# Mutating a minibinder against a YqcC family protein

The target is a YqcC family protein from Paraglaciecola.

Target sequence: MPRSYSEVEIQLEKLTENLQNTGLWSDKQPSQEAMASVVPFAVDTMPLENWLQFIFIPNMRELIKNKLPLPSKLKILPIAELSFVHVANKQFLLTNIRNIDELFDGELDE

Starting binder: NAIYKFLGLPDSGEEAIIALLIVIIKLGLENDLSPEEVKEIFQDFLESDTAKEIKRDYGFKDEKREEEIFKEHVELYRKLKQ

The predicted pose of the binder on its target:
């Protein structure tokens, strides 16, 4: 059993805390047009931390809440390393993102 | 895949690379480098020792060199059978 909903939820909570601790957590949601981006990570319309806060975390929690399938693969760390190049105190955040990616490294079992 | 789109994730290696390229272009502009200058930096990097080491580590083989070695072994075998 490679990953469980509870393991993913624990890491999403840590991600929320790490975004807050690095000063990347925002009080203002991106515009409706920005939120409708079809480009991966919404990199054309918002900074990566906004995608994490307003799209990735809530939508992962929705999948978990409704017991829907999670993605079979996940790889956020490369774009996070580039996007957060100027972020102070980012090591806990980047370690957390690596740990999230690693939850999805195996094939899903039934 | 609907789940990938629902999460805003890339659905292929090419899409993931394009997202990274978008960030790289923005970083270049923040540092007063045009996309054309960023392209030149990448092209110069491909000739670096680091890029060559990455190619070797991922198992890139010189197919032309392997063909030459194979031909030498075939020729040696023919000589031994004379």
């Amino acid at each position: 059993m490679p990953r469980s909903y509870s393991e993913v939820e624990i890491q999403l909570e840590k991600l929320t805390e790490n975004l807050q601790n690095t000063g990347l957590w925002s009080d203002k949601q991106p515009s409706q047009e920005a939120m409708a981006s079809v480009v991966p990570f919404a990199v054309d319309t918002m900074p990566l931390e906004n995608w994490l806060q307003f799209i990735f975390i809530p939508n992962m929690r929705e999948l978990i809440k409704n017991k829907l399938p999670l993605p079979s693969k996940l790889k956020i760390l490369p774009i996070a390393e580039l996007s957060f190049v100027h972020v102070a105190n980012k090591q806990f955040l980047l370690t957390n993102i690596r740990n999230i990616d690693e939850l999805f490294d195996g094939e899903l079992d039934e | 895949n609907a789940i990938y789109k629902f999460l805003g994730l890339p659905d292929s290696g090419e899409e993931a690379i394009i997202a990274l390229l978008i960030v790289i272009i923005k970083l270049g502009l923040e540092n007063d480098l045009s996309p054309e200058e960023v392209k030149e930096i990448f092209q110069d990097f491909l000739e670096s020792d680091t890029a060559k080491e990455i190619k070797r580590d991922y198992g890139f083989k010189d197919e032309k060199r392997e063909e030459e070695i194979f031909k030498e072994h075939v020729e040696l075998y023919r000589k031994l059978k004379q």

All structures and effects on binding described here come from computational prediction rather than laboratory measurement.

## Round 1: A16F

Does A16F reduce predicted binding to the target? No, it greatly increases it, and this design becomes the reference.

The binder's A16, in helix 2, makes no lasting contact. Phenylalanine reaches the target's F41 and K75, probably filling a gap between an aromatic ring and the hydrocarbon stem of a lysine. The binder's T50 also meets target P78, and its E53 forms a salt bridge with K75.

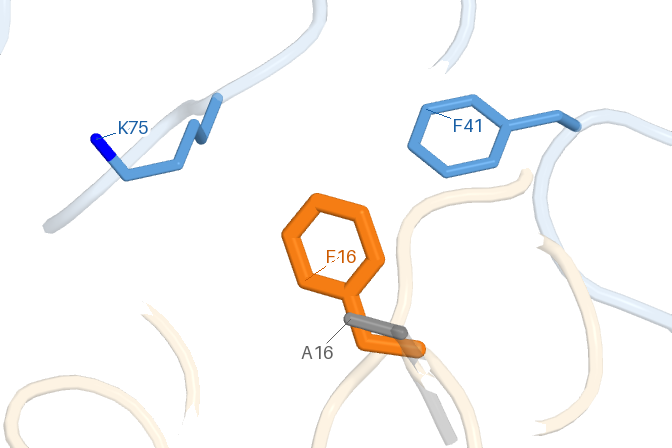
A16F beside target F41 and K75, with the old side chain gray, the new one orange and target residues blue. Each close-up shows one of several predicted models, with close polar atoms joined by dashes; the text goes by what most predictions agree on, which may be fewer bonds.

## Round 2: R56K

What happens to binding with R56K? Predicted binding stays put, and the reference is unchanged.

Neither side chain at this position in the binder's helix 4 engages the target, and the swap preserves the positive charge.

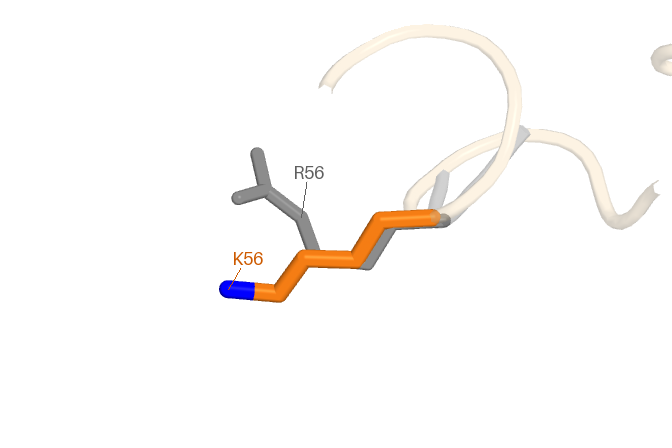
R56K, with no target residue near enough to draw.

## Round 3: F6Q + F16W

Does F6Q + F16W make a better or a worse binder? A worse one, the model predicts.

In the binder's helix 1, Q6 keeps target N59 but gives up the contacts F6 makes with E62 and L63. W16 retains target F41, adds P78 and I79, and hydrogen-bonds to the K75 backbone. However, the binder's L20 loses P78 and its V23 loses I79, so tryptophan may be displacing its neighbors. Either mutation could be responsible.

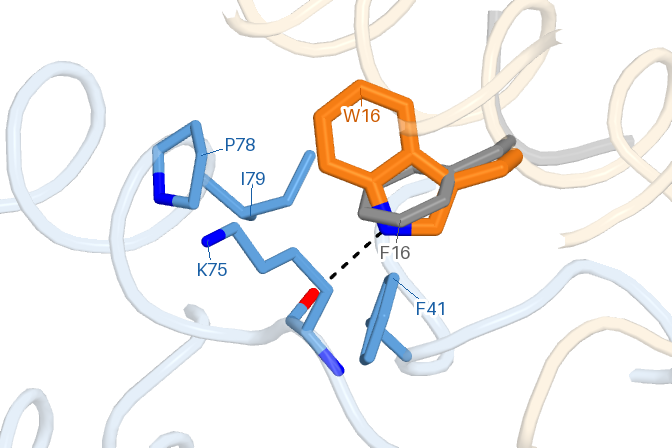
F16W with target F41, K75, P78 and I79.

## Round 4: L7F

Will L7F let the binder engage the target more strongly? No, it is predicted to bind less strongly.

The binder's L7 nestles among target N59, M60, L63 and P71. Phenylalanine keeps these and adds F56, but the binder's Y4 loses target P71 and its F6 loses E62. The ring may be too bulky to fit without shifting helix 1.

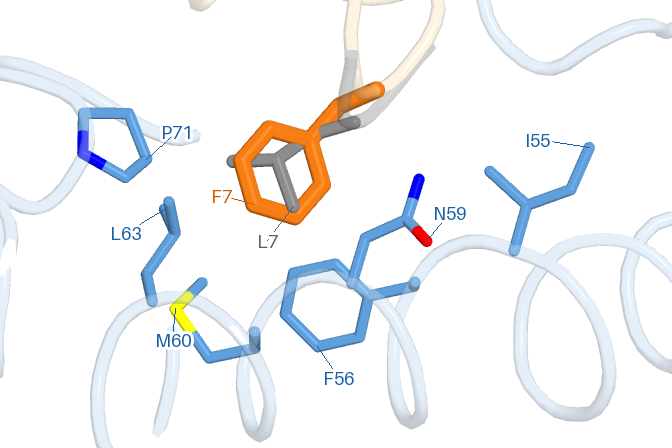
L7F among target I55, F56, N59, M60, L63 and P71.

## Round 5: F16E + A19W

Could F16E + A19W give the binder a tighter hold? No, the predicted hold is far looser, and the model cannot place the binder reliably.

Glutamate replaces the ring lying against target F41 and K75 with a charge. Tryptophan adds bulk where the binder's A19 already grazes target P40, F41, V43 and I79. Lost packing and crowding are both plausible, but there are no dependable contacts to check.

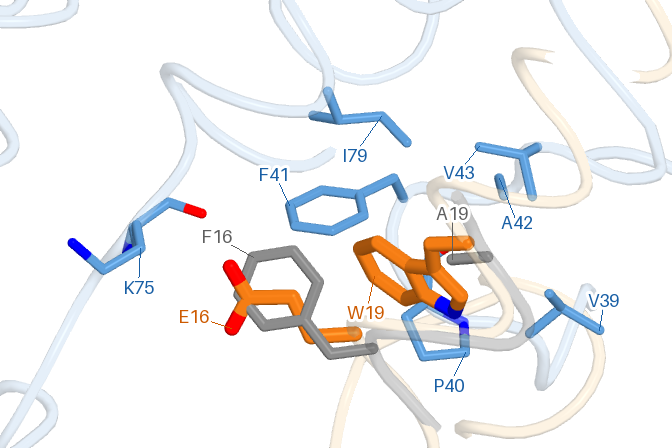
F16E + A19W laid onto the reference pose, near target P40, F41, V43, K75 and I79.

## Round 6: E15D + A19G + K26Q + D57G

Does E15D + A19G + K26Q + D57G reduce predicted binding? Yes, sharply.

The mutated sites explain little: D15 gains contact with target P40, Q26 keeps the hydrogen bond to the target's V43 backbone, and positions 19 and 57 remain marginal. The binder's Y58 does lose its packing and hydrogen bond with target K75. Both glycines fall within helices and may destabilize them, though no mutation is isolated here.

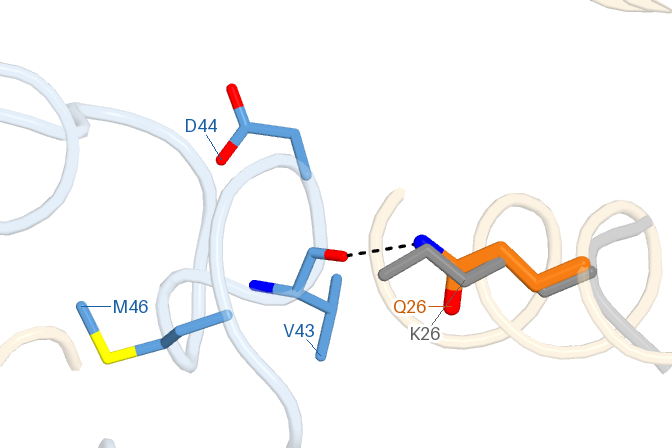
K26Q with target V43, D44 and M46.

## Round 7: Y4E

What does Y4E do to binding? Predicted binding stays about level, so the reference stands.

The binder's Y4 rests against target P71 and K73 and hydrogen-bonds to S72 and K73. Glutamate only brushes P71 and S72. The tyrosine's interactions evidently add little, perhaps because water can satisfy the same polar groups.

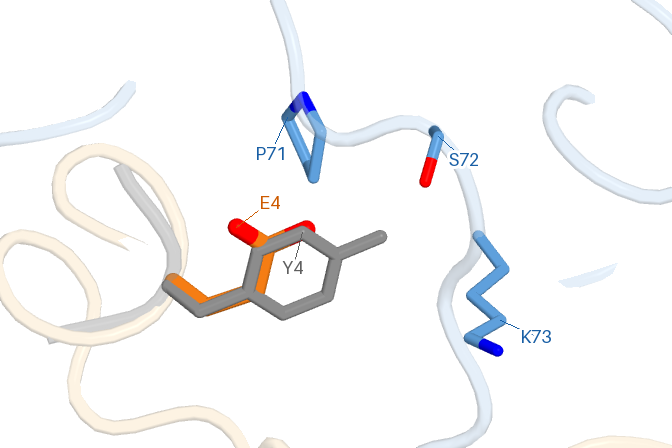
Y4E near target P71, S72 and K73.

## Round 8: L9A + F16I

Is the binder better or worse with L9A + F16I? Much worse, by prediction.

L9, in the loop after the binder's helix 1, fits against target W51, P71 and L74, and alanine is too short to replace it. I16 loses target F41 and scarcely reaches K75. The binder's T50 and E53 also lose the contacts gained in round 1. Both mutations remove nonpolar packing, and their costs cannot be separated.

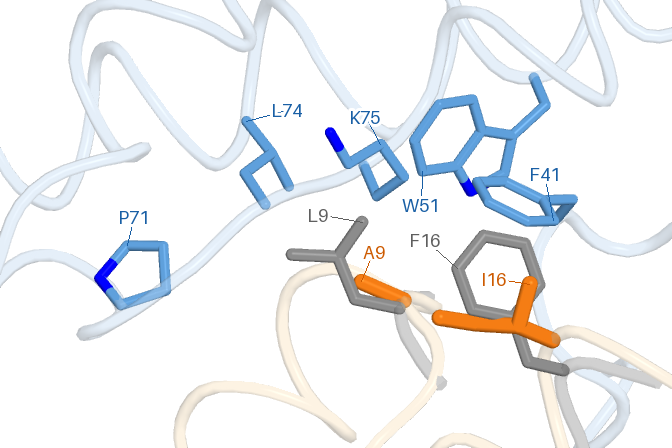
L9A + F16I with target F41, W51, P71, L74 and K75.

## Round 9: Y4D + F6L

Will Y4D + F6L make the binder engage more strongly? No, about as strongly in the model, and neither mutation is kept.

D4 gives up the tyrosine's hydrogen bonds, as E4 did. L6 loses target E62 but retains N59 and L63, suggesting that a smaller nonpolar side chain can cover much of this helical surface.

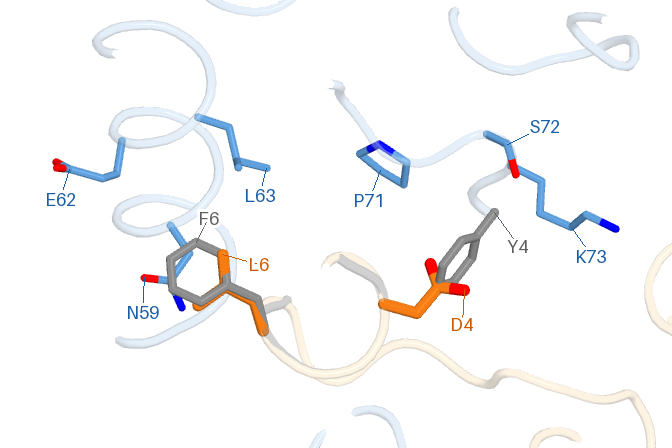
Y4D + F6L with target N59, E62, L63, P71, S72 and K73.

## Round 10: P10Y

Could P10Y tighten the binder's hold? No, the predicted hold is much looser.

Tyrosine touches target P40 and F41 just as proline does, but the binder's F16 loses F41 and its T50 loses target P78. Proline's compact, rigid ring may shape the binder's loop so that positions 10 and 16 can share F41.

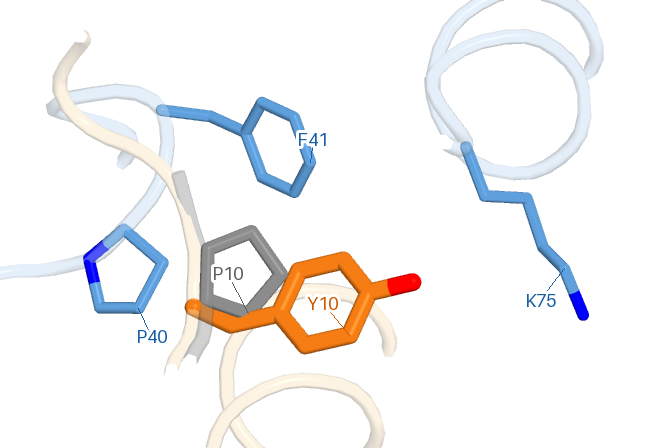
P10Y with target P40, F41 and K75.

## Round 11: K5G + F6K + G8T + E15R

Does K5G + F6K + G8T + E15R reduce binding? No, predicted binding holds, and the reference stays.

Binder position 5 is out of contact either way. K6 loses target E62, L63 and the hydrogen bond to N59, though it still touches N59. T8 preserves the backbone hydrogen bond with target F41 and adds a bond to W51. R15 lies against target P40 and hydrogen-bonds to the V38 backbone. Gains may be offsetting losses.

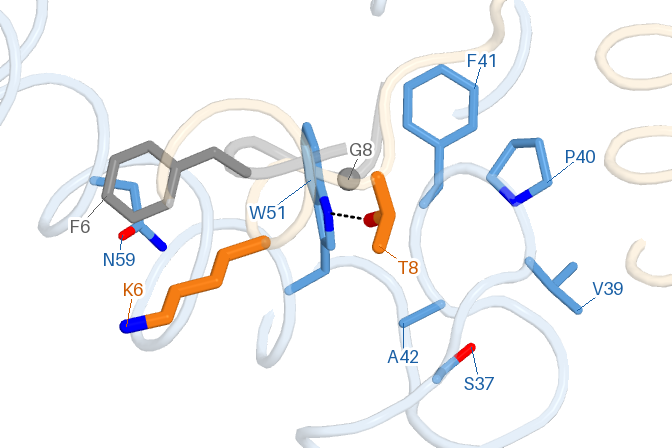
F6K and G8T near target P40, F41, W51 and N59.

## Round 12: I3W + P10M + T50F + Y58D

What happens to binding with I3W + P10M + T50F + Y58D? It falls steeply in the prediction, which yields no trustworthy arrangement of the complex.

All the replaced residues touch the target: I3 at L63 and P71, P10 at P40 and F41, T50 at P78, and Y58 at K73 and K75. Added bulk, a more flexible loop or the lost tyrosine could each contribute.

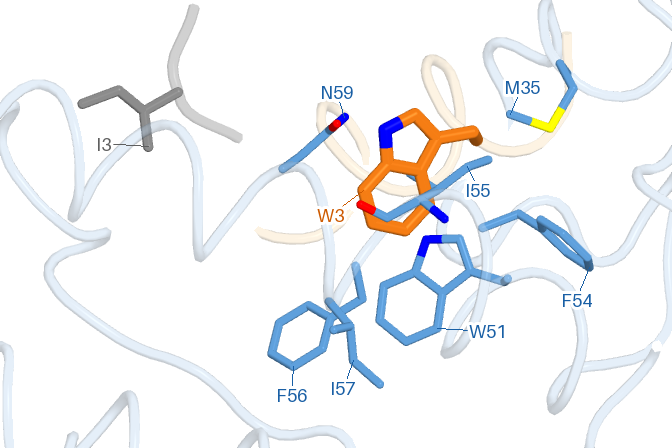
I3W laid onto the reference pose, near target W51, I55, F56 and N59.

## Round 13: L27K + Y58E

Does L27K + Y58E leave a better or a worse binder? The prediction is a worse one.

K27 trades leucine's nonpolar contact with target L82 for contact with S83 and a hydrogen bond to its backbone. E58 loses the tyrosine's hold on target K73 and K75, and the binder's E53 loses its salt bridge. An opposite charge does not guarantee pairing with these lysines, although either mutation may cause the decline.

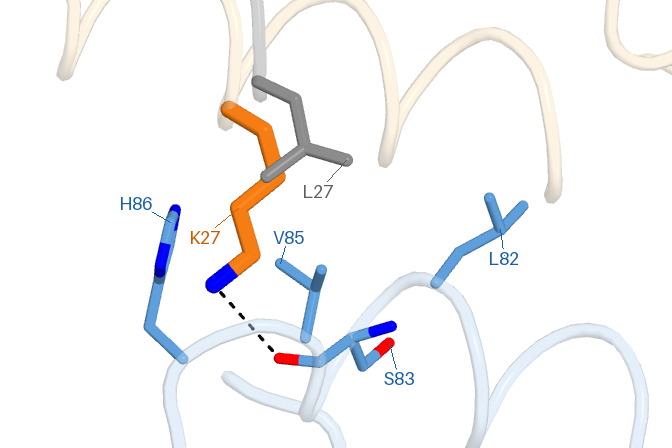
L27K with target L82, S83, V85 and H86.

## Round 14: I3K + F6M

Will I3K + F6M strengthen the binder's engagement? No, it is predicted to be far weaker.

K3 abandons isoleucine's contacts with target L63 and P71. M6 keeps its backbone hydrogen bond to target N59 but loses the side-chain packing. Since position 6 accepts leucine and lysine in other combinations, suspicion leans toward I3K, or toward uncovering L63 from both positions at once.

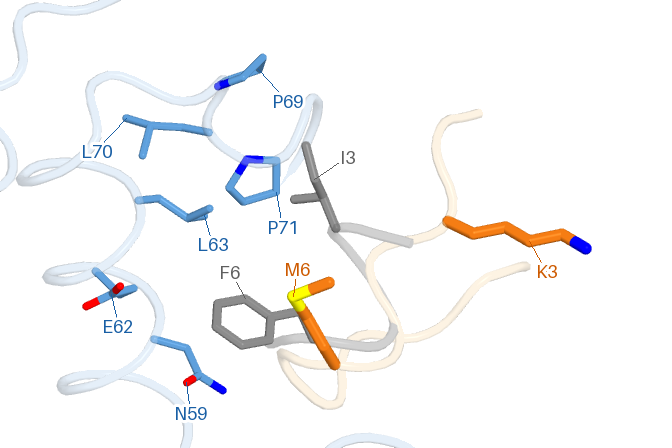
I3K + F6M with target N59, E62, L63, P69, L70 and P71.

## Round 15: L7Y

Could L7Y give a tighter hold on the target? No, a looser one is expected.

Tyrosine keeps target N59, L63 and the backbone hydrogen bond to W51, but loses M60 and P71. The binder's I3 and Y4 lose P71 too. Together with L7F, this suggests that the site suits leucine's size and shape better than an aromatic ring.

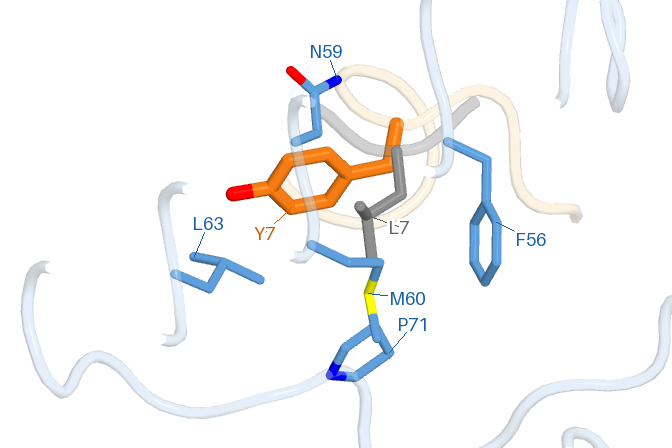
L7Y among target F56, N59, M60, L63 and P71.

## Round 16: A2D + D11E + L20Y + L76K

Does A2D + D11E + L20Y + L76K reduce predicted binding? No, it increases it, and all four mutations enter the reference.

Binder positions 2, 11 and 76 stay clear of the target. Y20 keeps leucine's contacts with target P78 and I79 and extends to L82, covering more of this nonpolar helix face. That is the most visible explanation, but the other mutations could help through charge or folding.

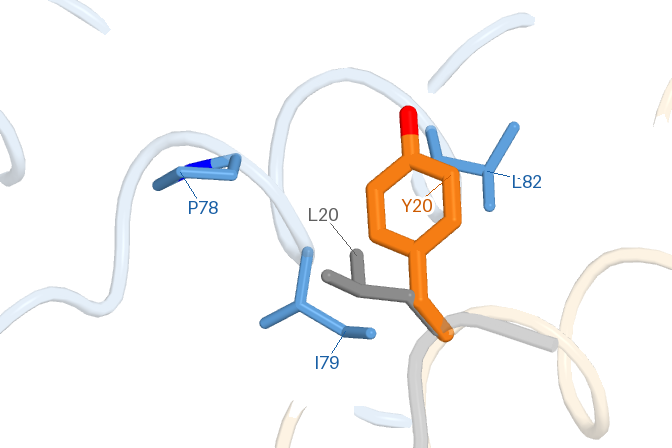
L20Y against target P78, I79 and L82.

## Round 17: Y4D + H73M

What becomes of binding with Y4D + H73M? Predicted binding increases, and this design is the new reference.

D4 sheds the tyrosine's bonds to target S72 and K73 and only skims P71, while the binder's I3 gains contact with target L63. Position 73, in the binder's helix 5, is away from the interface before and after. The contacts hardly explain the gain, and Y4D brought none in round 9, so H73M or the new background may matter.

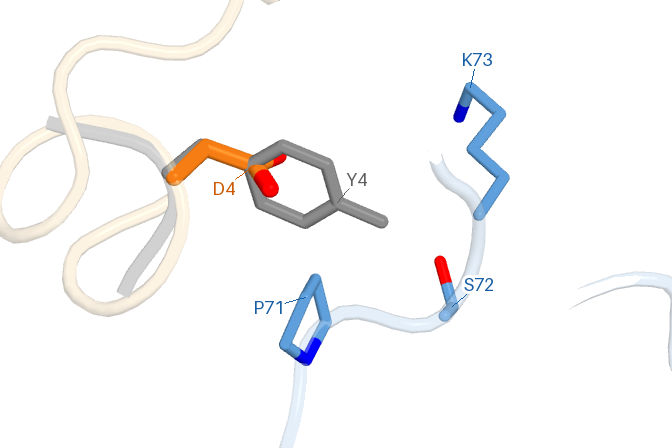
Y4D near target P71, S72 and K73.

## Round 18: F16Y + F42M + E53D + E68Q

Is the binder better or worse after F16Y + F42M + E53D + E68Q? Neither; it is predicted to be comparable, and the reference remains.

Y16 keeps target F41 and K75, adds I79, and hydrogen-bonds to the backbones of K75 and I79. The shorter D53 loses the salt bridge to K75, possibly cancelling that gain. Binder positions 42 and 68 do not engage the target.

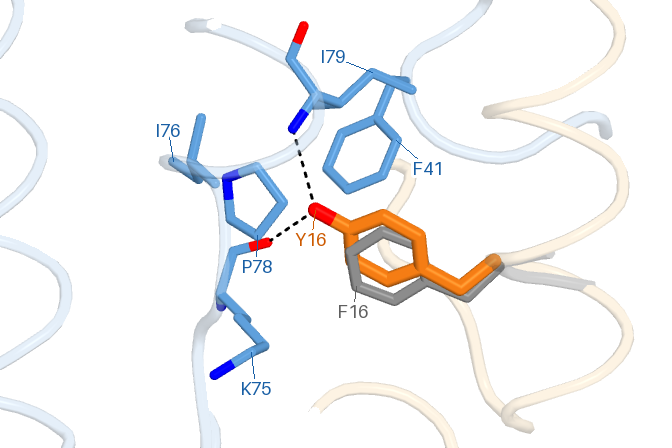
F16Y with target F41, K75, I76, P78 and I79.

## The best design

The round 17 design is best overall, with a confidently modelled interface and far better predicted binding than the start. It carries A2D + Y4D + D11E + A16F + L20Y + H73M + L76K.

Final binder: NDIDKFLGLPESGEEFIIAYLIVIIKLGLENDLSPEEVKEIFQDFLESDTAKEIKRDYGFKDEKREEEIFKEMVEKYRKLKQ

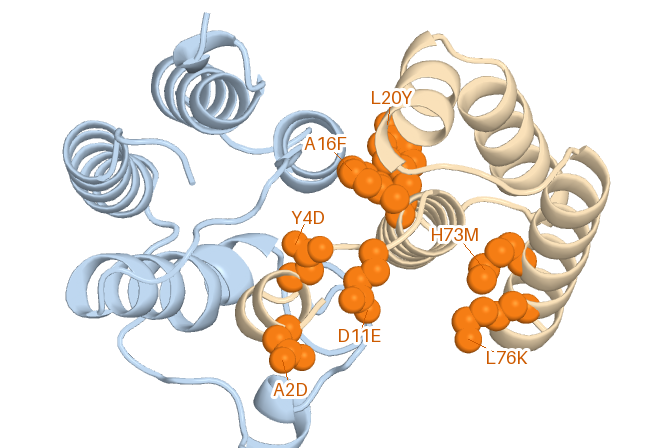
The final complex, target pale blue and binder pale orange, with side chains that differ from the start as orange spheres.

## What this target wants

The predictions favor well-fitted nonpolar side chains. The clearest case is phenylalanine at binder position 16, against target F41 and K75, where tyrosine also appears acceptable. Binder I3, L7 and L9 cover the target patch formed by W51, M60, L63, P71 and L74, while P10 meets P40 and F41. Binder Y20, V23 and L27 cover the region from target P78 to L82.

Around target K75, the favored design keeps binder Y58 for packing and a backbone hydrogen bond, and E53 and D57 for salt bridges. Binder positions 4 and 56 tolerate change, as does 6 in some combinations.

The predictions argue against aromatic rings at binder position 7 and tyrosine at 10. With less certainty, because the mutations came in groups, they also disfavor charges at 3, 16, 27 and 58, alanine at 9, isoleucine or tryptophan at 16, tryptophan at 19, and glycines at 19 and 57.